# Mutating an antibody against a MoaD/ThiS family protein

A glutamate on a short loop, next to an aspartate and close to a lysine, marks this site on a MoaD/ThiS family protein from Enterobacterales. The site also takes in a helix and nearby strand residues. The binder is an antibody Fv with a heavy chain (HC) and a light chain (LC).

Target sequence: MIEISLPESLKITSKIKTEAKSINEVLLEIRNIHPEAFKLIAIEKDESCKLKPFITLFINSTMSVDSNPALADGDHLTFEVAISGG

Starting antibody: VH: QVQLVQSGAEVKKPGASVKVSCKASGYTFTFYIMHWVRQAPGQGLEWMGRIKLHDGDIKYAPRLQDRVTMTRDTSTSTVYMELSSLRSEDTAVYYCARLNLFTGGFYWGQGTTVTVSS VL: DVVMTQSPLSLPVTLGQPASISCKSSQSLVDILGDNVLHWFQQRPGQSPRRLIYKASNRDSGVPDRFSGSGSGTDFTLKISRVEAEDVGVYYCMQSLDGLGTFGQGTRLEIK

Folding the sequences together gives this model.
């Protein structure tokens, strides 16, 4: 079971739990549960998903630079807006 | 493991309709798109259409759009394709498929033979 | 409507020699993610089709490395570096732009 936290700026406080096995499936889970949040963080075309450039993925509080990192049961994924101004 | 199991063979007369089912298992049904493809004897593959399973959005091949209807039942993880006003040239094997454009996702049903004869 | 054109439609090849199949589309197959959504399928005699190549150049799991795909935009090629007896069959390209699908006519590969 993987746990997902959406960007704080979206003010969605419930955490998503999923049996997804890949980042692409994680994004498809978000598309199904929170479609408006999905549109702010990613693009989908024919089941293929890509994060928008200003979105950062953290796995267990460590920033992921891999676009397709390996996922394990118990992982916590956090999607955040990159800080760019200010 | 992913499986796509289709309903059995059908024999129909011209002018009738046929409804083929495709039950999916081994994955989260609403993540993916289901396609229908048919192949007439000795002929090539013909894409018929697809249905997005999370929201029910459908696109049909233009040559078939007046005669094909696709529906889904998320509670049973089943997709349906109905072809009406059957003609002899509709005799074919009909496949449901996850034709997946993303890695590791190609799966094909066992096929349903539909024979249209007078 | 996207039109997919394969050539040749019939491809007799000597065992052990290379083979090349062309697929051309009536419009660019680059999607909004920057991927070429062109795929190659093989159908051996009496069998269901199997995918060989997805997104122009990515080989599916279990597909021998003698198969390769290349091309972008409107012009795509499937190559077999050394044809083996098991490669006999019909090869199809398929596009999947904008959630639609279109197969090419097929190329029948035979050992001469």
């Amino acid at each position: 079971m993987i746990e997902i936290s959406l960007p704080e700026s979206l003010k969605i406080t419930s955490k998503i739990k999923t049996e997804a096995k890949s980042i692409n499936e994680v994004l498809l889970e978000i598309r199904n549960i929170h479609p408006e949040a999905f549109k702010l963080i990613a693009i989908e075309k024919d089941e293929s998903c890509k994060l928008k450039p200003f979105i950062t993925l953290f796995i267990n509080s460590t920033m992921s630079v891999d676009s397709n990192p390996a996922l394990a049961d118990g992982d916590h994924l956090t999607f955040e807006v990159a800080i760019s101004g200010g | 493991q992913v499986q796509l199991v289709q309903s059995g063979a059908e024999v129909k007369k011209p002018g009738a309709s046929v409804k083929v089912s495709c039950k999916a298992s081994g994955y989260t049904f609403t993540f993916y798109i289901m396609h229908w493809v048919r192949q007439a004897p000795g002929q090539g593959l013909e894409w018929m259409g697809r249905i997005k399973l999370h929201d029910g959005d459908i696109k049909y091949a233009p040559r078939l759009q007046d005669r094909v209807t696709m529906t889904r039942d998320t509670s049973t993880s089943t997709v349906y394709m109905e072809l009406s006003s059957l003609r002899s040239e509709d005799t074919a094997v009909y496949y449901c498929a996850r034709l997946n454009l993303f890695t590791g996702g190609f799966y094909w049903g066992q096929g349903t033979t539909v024979t249209v004869s007078s | 409507d996207v039109v997919m054109t394969q050539s040749p439609l019939s491809l007799p090849v000597t065992l052990g020699q290379p083979a090349s199949i062309s697929c051309k589309s009536s419009q660019s197959l680059v999607d909004i993610l920057g991927d070429n959504v062109l795929h190659w399928f093989q159908q051996r005699p009496g069998q269901s089709p199997r995918r060989l190549i997805y997104k122009a150049s990515n080989r599916d799991s279990g597909v021998p490395d003698r198969f390769s795909g290349s091309g972008s935009g409107t012009d795509f090629t499937l190559k077999i570096s050394r044809v083996e007896a098991e490669d006999v069959g019909v090869y199809y390209c398929m596009q999947s732009l904008d959630g639609l699908g279109t197969f090419g006519q097929g190329t029948r590969l035979e050992i001469k």

Numbering runs sequentially along each chain rather than following an antibody scheme. The structures are modeled, not measured, so read every effect on binding as a prediction. Each step starts from the baseline, the best design so far.

## Step 1: HC N100E + LC G99K

HC N100 in CDR-H3 grazes target E47, and LC G99 in CDR-L3 just reaches target K45 and D46. Does this pair of mutations improve binding?

No, the prediction is a regression. No reliable pose emerges. Repulsion between the new glutamate and target E47 is plausible, but neither mutation is tested alone.

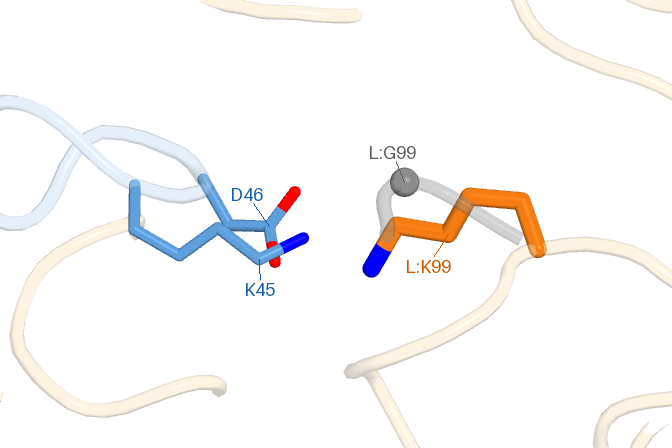
LC G99K is overlaid on the baseline pose, with the old residue in gray, the new one in orange, and target K45 and D46 in blue. The close-ups each come from a single predicted structure, whose polar contacts are dashed; the text goes by what most predictions agree on, which may be fewer bonds.

## Step 2: LC I32Y

LC I32 in CDR-L1 rests against target I43 and K45. If you try tyrosine here, what do you anticipate?

Predicted binding declines. The variant cannot be placed with confidence, so no contacts explain why the ring does worse than isoleucine.

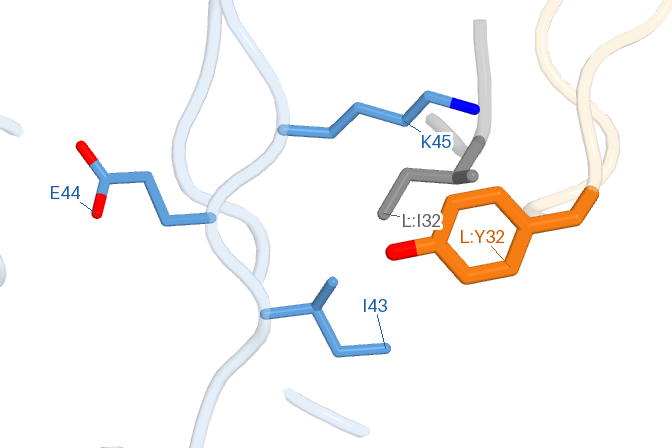
LC I32Y is shown beside target I43, E44 and K45.

## Step 3: LC D98L

LC D98 in CDR-L3 forms a salt bridge with target K45. Does leucine improve binding, or is it a liability?

It is a predicted liability. The pose is uncertain, but leucine cannot pair with a lysine's charge, which probably accounts for the loss.

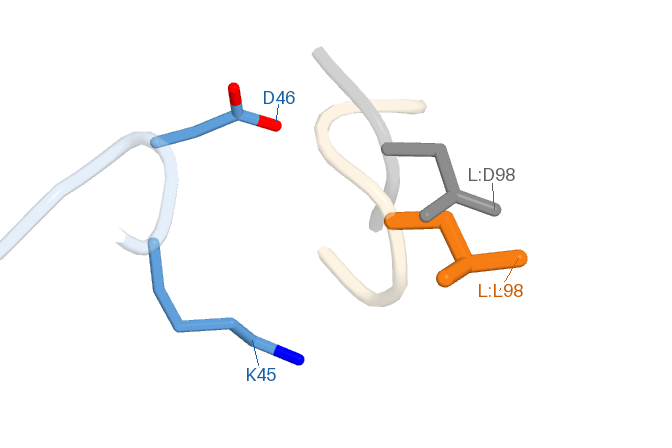
LC D98L is shown with target K45 and D46.

## Step 4: HC F102Y + LC L33K

HC F102 in CDR-H3 lies against target N24 and S48, while LC L33 in CDR-L1 contacts target I43, K45, S48 and K50. How does this variant fare against the baseline?

It is predicted to fare worse, and it has no dependable pose. Target K45 and K50 may repel the added lysine, although the tyrosine could also be responsible.

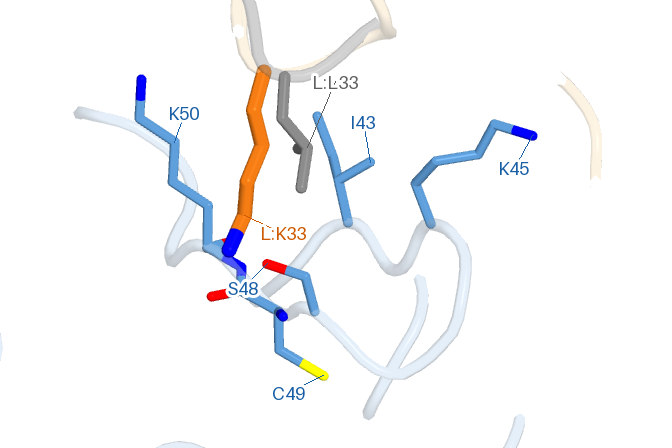
LC L33K is overlaid on the baseline pose near target I43, K45, S48 and K50.

## Step 5: HC N100S + LC I32D

The baseline is still the starting antibody, where HC N100 brushes target E47 and LC I32 leans on target I43 and K45. Does binding go down after these mutations?

No, predicted binding goes up, and both join the baseline. HC S100 sits against target E47 and hydrogen-bonds to it, while LC D32 forms a salt bridge with target K45. Elsewhere, HC T30 gains a backbone hydrogen bond to target N32, and LC L33 loses its packing against target S48. Both new side chains seem to suit their charged partners, so the credit cannot be divided.

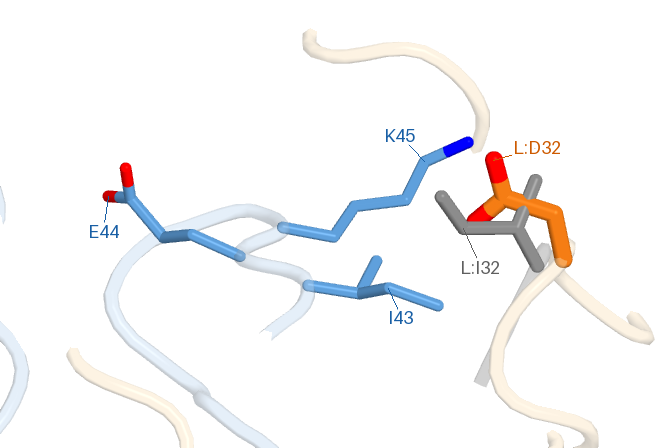
LC I32D appears with target I43, E44 and K45.

## Step 6: HC F31Y

HC F31 in CDR-H1 covers E25, L28 and E29 on the target helix and makes a backbone hydrogen bond to target R31. Is binding preserved with tyrosine?

In the model it is preserved and improved, so the mutation is kept. The earlier contacts remain, and hydrogen bonds to target T18 and E29 are added. The hydroxyl probably helps by reaching polar groups at the edge of the surface the ring already covers.

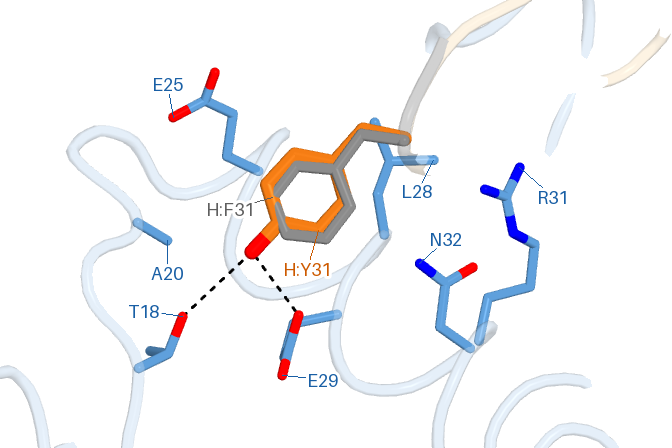
HC F31Y is shown among target T18, E25, L28, E29 and R31.

## Step 7: HC T30A

HC T30 in CDR-H1 hydrogen-bonds to target N32 and has a backbone hydrogen bond to target R31. Does alanine represent an improvement?

No, it is a computed regression. Alanine only skims target R31, and the pose shifts. HC H35 and L101 gain hydrogen bonds to target E47, but HC Y31 loses its bond to target T18, and HC Y32 its bond to target E25. Threonine appears to help hold CDR-H1 in place along the helix.

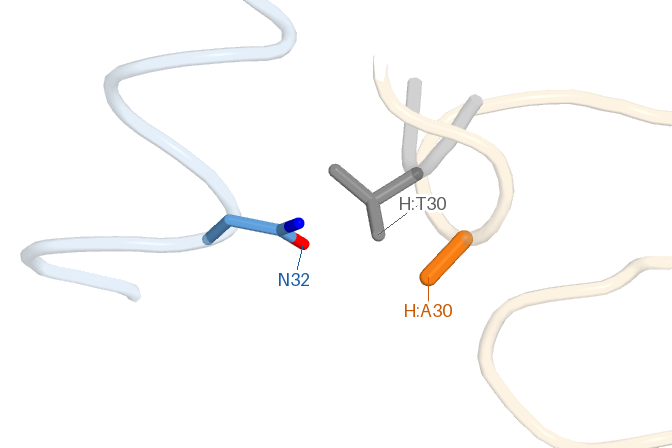
HC T30A is shown next to target N32.

## Step 8: HC I33R

HC I33 in CDR-H1 touches target E47 and makes a backbone hydrogen bond to it. What would you anticipate from arginine?

A large improvement is predicted, and arginine enters the baseline. It keeps those contacts, lies against target D46, and forms salt bridges with target E44, D46 and E47. A close approach of like charges between LC D31 and target D46 also disappears. The likely advantage is a long side chain that delivers positive charge into an acidic cluster.

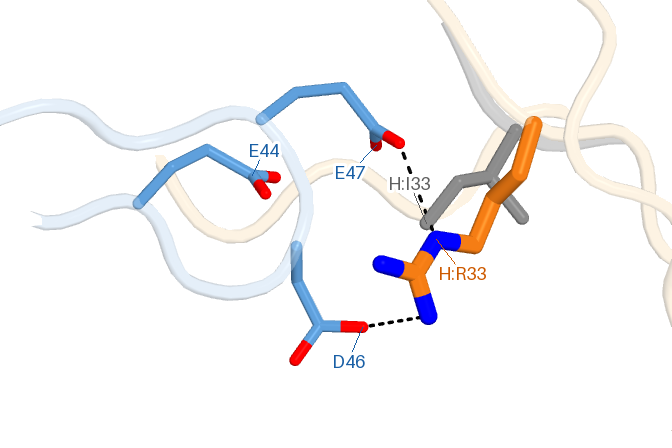
HC I33R is shown with target E44, D46 and E47.

## Step 9: HC R33H

HC R33 now pairs with target E44, D46 and E47. Is histidine a help or a liability?

The model makes it a liability. Packing and the backbone hydrogen bond with target E47 survive, but the salt bridges go. Being shorter and mostly uncharged at neutral pH, histidine presumably cannot engage the whole cluster.

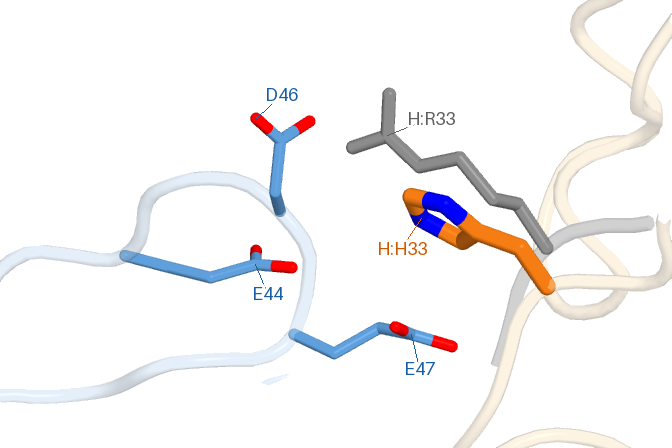
HC R33H appears beside target E44, D46 and E47.

## Step 10: HC Y31R

HC Y31 lies across target E25, L28 and E29 and hydrogen-bonds to target T18 and E29. How does arginine fare by comparison?

It fares far worse in the prediction, and no trustworthy pose results. Despite the nearby glutamates, positive charge seems a poor substitute for the ring's broad packing surface.

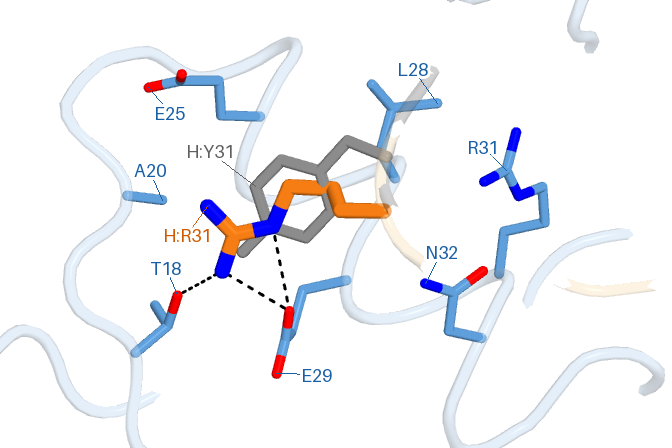
HC Y31R is shown with target T18, E25, L28 and E29.

## Step 11: HC Y31K + HC R33A

HC Y31 rests on the target helix, and HC R33 bridges to target E44, D46 and E47. Does binding fall when both are replaced?

Yes, predicted binding falls sharply. In a shifted pose, HC K31 touches target L28 and forms a salt bridge with target E29, but lacks the tyrosine's contacts with target T18 and E25. HC A33 retains only packing against target E47.

HC R50 and K52 pick up target D46, while HC T30 and Y32 lose hydrogen bonds to the helix. The gains apparently cannot offset the losses, though each mutation's share is unknown.

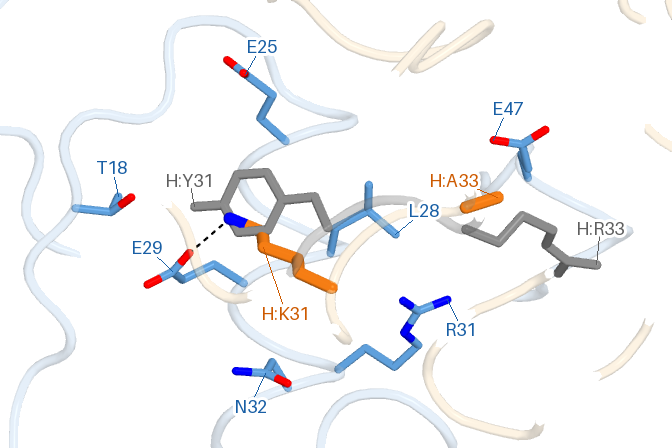
HC Y31K + HC R33A is shown with target T18, E25, L28, E29 and E47.

## Step 12: HC R33Y + LC D32Y

HC R33 pairs with the target's acidic cluster, and LC D32 with target K45. Is binding preserved with tyrosine at both positions?

No, it is expected to be greatly reduced. HC Y33 hydrogen-bonds to target E44 and still lies against target D46 and E47, while LC Y32 settles on target I43 and K45. Both positions lose their salt bridges, and HC S100 loses its hydrogen bond to target E47. Packing seems unable to replace charge pairing here, although the two effects are not separated.

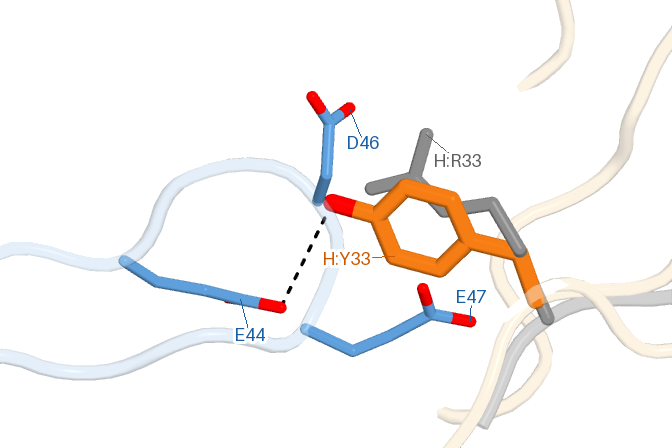
HC R33Y is shown near target E44, D46 and E47.

## Step 13: HC Y31Q

HC Y31 combines packing along the target helix with hydrogen bonds to target T18 and E29. Is glutamine an improvement?

No, a large regression is predicted, with no convincing pose to inspect. Glutamine can form hydrogen bonds but has no ring, which again suggests that aromatic packing matters here.

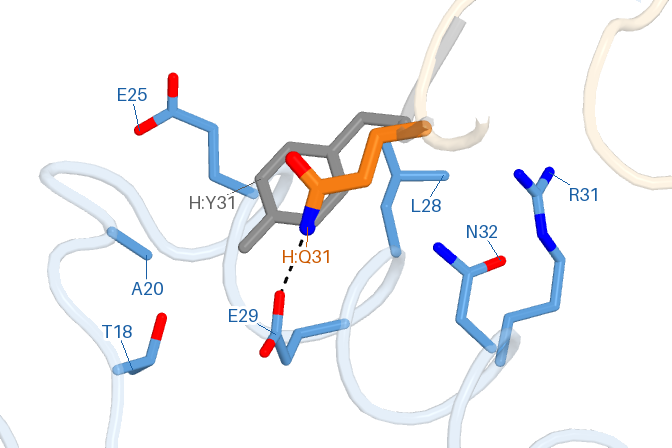
HC Y31Q appears among target T18, E25, L28 and E29.

## Step 14: HC S100R

HC S100 sits against target E47 and hydrogen-bonds to it. If you put arginine here, what outcome do you expect?

Computed binding declines steeply. The arginine finds no lasting partner on the target. HC R33 also loses its salt bridge to target E44 and its backbone hydrogen bond to target E47, and the backbones of HC L101 and target D46 are no longer hydrogen-bonded. The bulky side chain probably disturbs its neighbors' fit around the acidic loop.

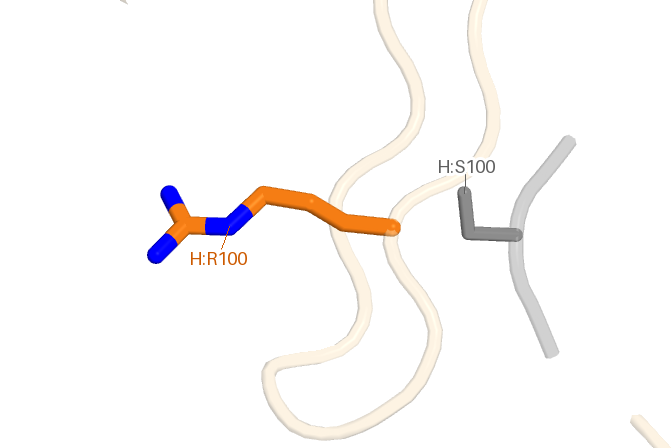
HC S100R is shown with the baseline laid onto the variant's pose and no target residue near enough to draw.

## Step 15: HC F29P + HC T30G

In CDR-H1, HC F29 has no persistent target contact, while HC T30 hydrogen-bonds with target R31 and N32. Does this pair improve binding, or is it a liability?

It is predicted to be a serious liability, and the pose is unresolved. Proline restricts the backbone and glycine loosens it, so either could reshape the loop that carries HC Y31 and R33.

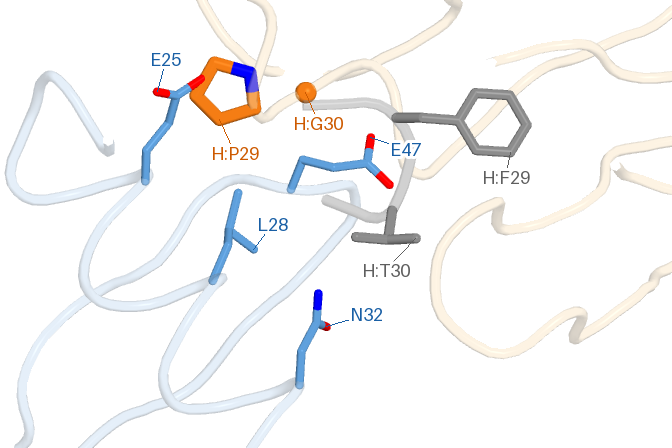
HC F29P + HC T30G is overlaid on the baseline pose with target E25, L28, N32 and E47.

## The resulting antibody

The best design is the baseline from step 8, carrying HC F31Y + HC I33R + HC N100S + LC I32D. It is predicted to bind far better than the starting antibody, with moderate confidence in the modeled interface.

Final sequence: VH: QVQLVQSGAEVKKPGASVKVSCKASGYTFTYYRMHWVRQAPGQGLEWMGRIKLHDGDIKYAPRLQDRVTMTRDTSTSTVYMELSSLRSEDTAVYYCARLSLFTGGFYWGQGTTVTVSS VL: DVVMTQSPLSLPVTLGQPASISCKSSQSLVDDLGDNVLHWFQQRPGQSPRRLIYKASNRDSGVPDRFSGSGSGTDFTLKISRVEAEDVGVYYCMQSLDGLGTFGQGTRLEIK

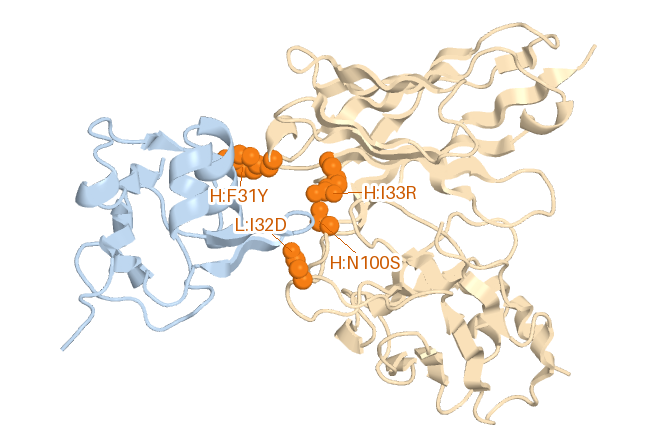
The whole final complex shows the target in pale blue, the antibody in pale orange and the mutated side chains as orange spheres.

## What this target wants

Along the target helix, the predictions favor threonine at HC 30 for hydrogen bonding, and tyrosine at HC 31 to cover target E25, L28 and E29 while reaching target T18. At the acidic cluster of target E44, D46 and E47, they strongly favor arginine at HC 33.

They also favor a small, polar serine at HC 100 facing target E47 and an aspartate at LC 32 facing target K45, a gain seen only as a pair. LC 98 is better left as aspartate than made leucine.

The predictions argue against removing the ring at HC 31, the charge at HC 33 or the threonine at HC 30, and against tyrosine at LC 32. Although the site is rich in acidic residues, positive charge needs the right placement: arginine improves modeled binding at HC 33 but sharply weakens it at HC 31 and HC 100.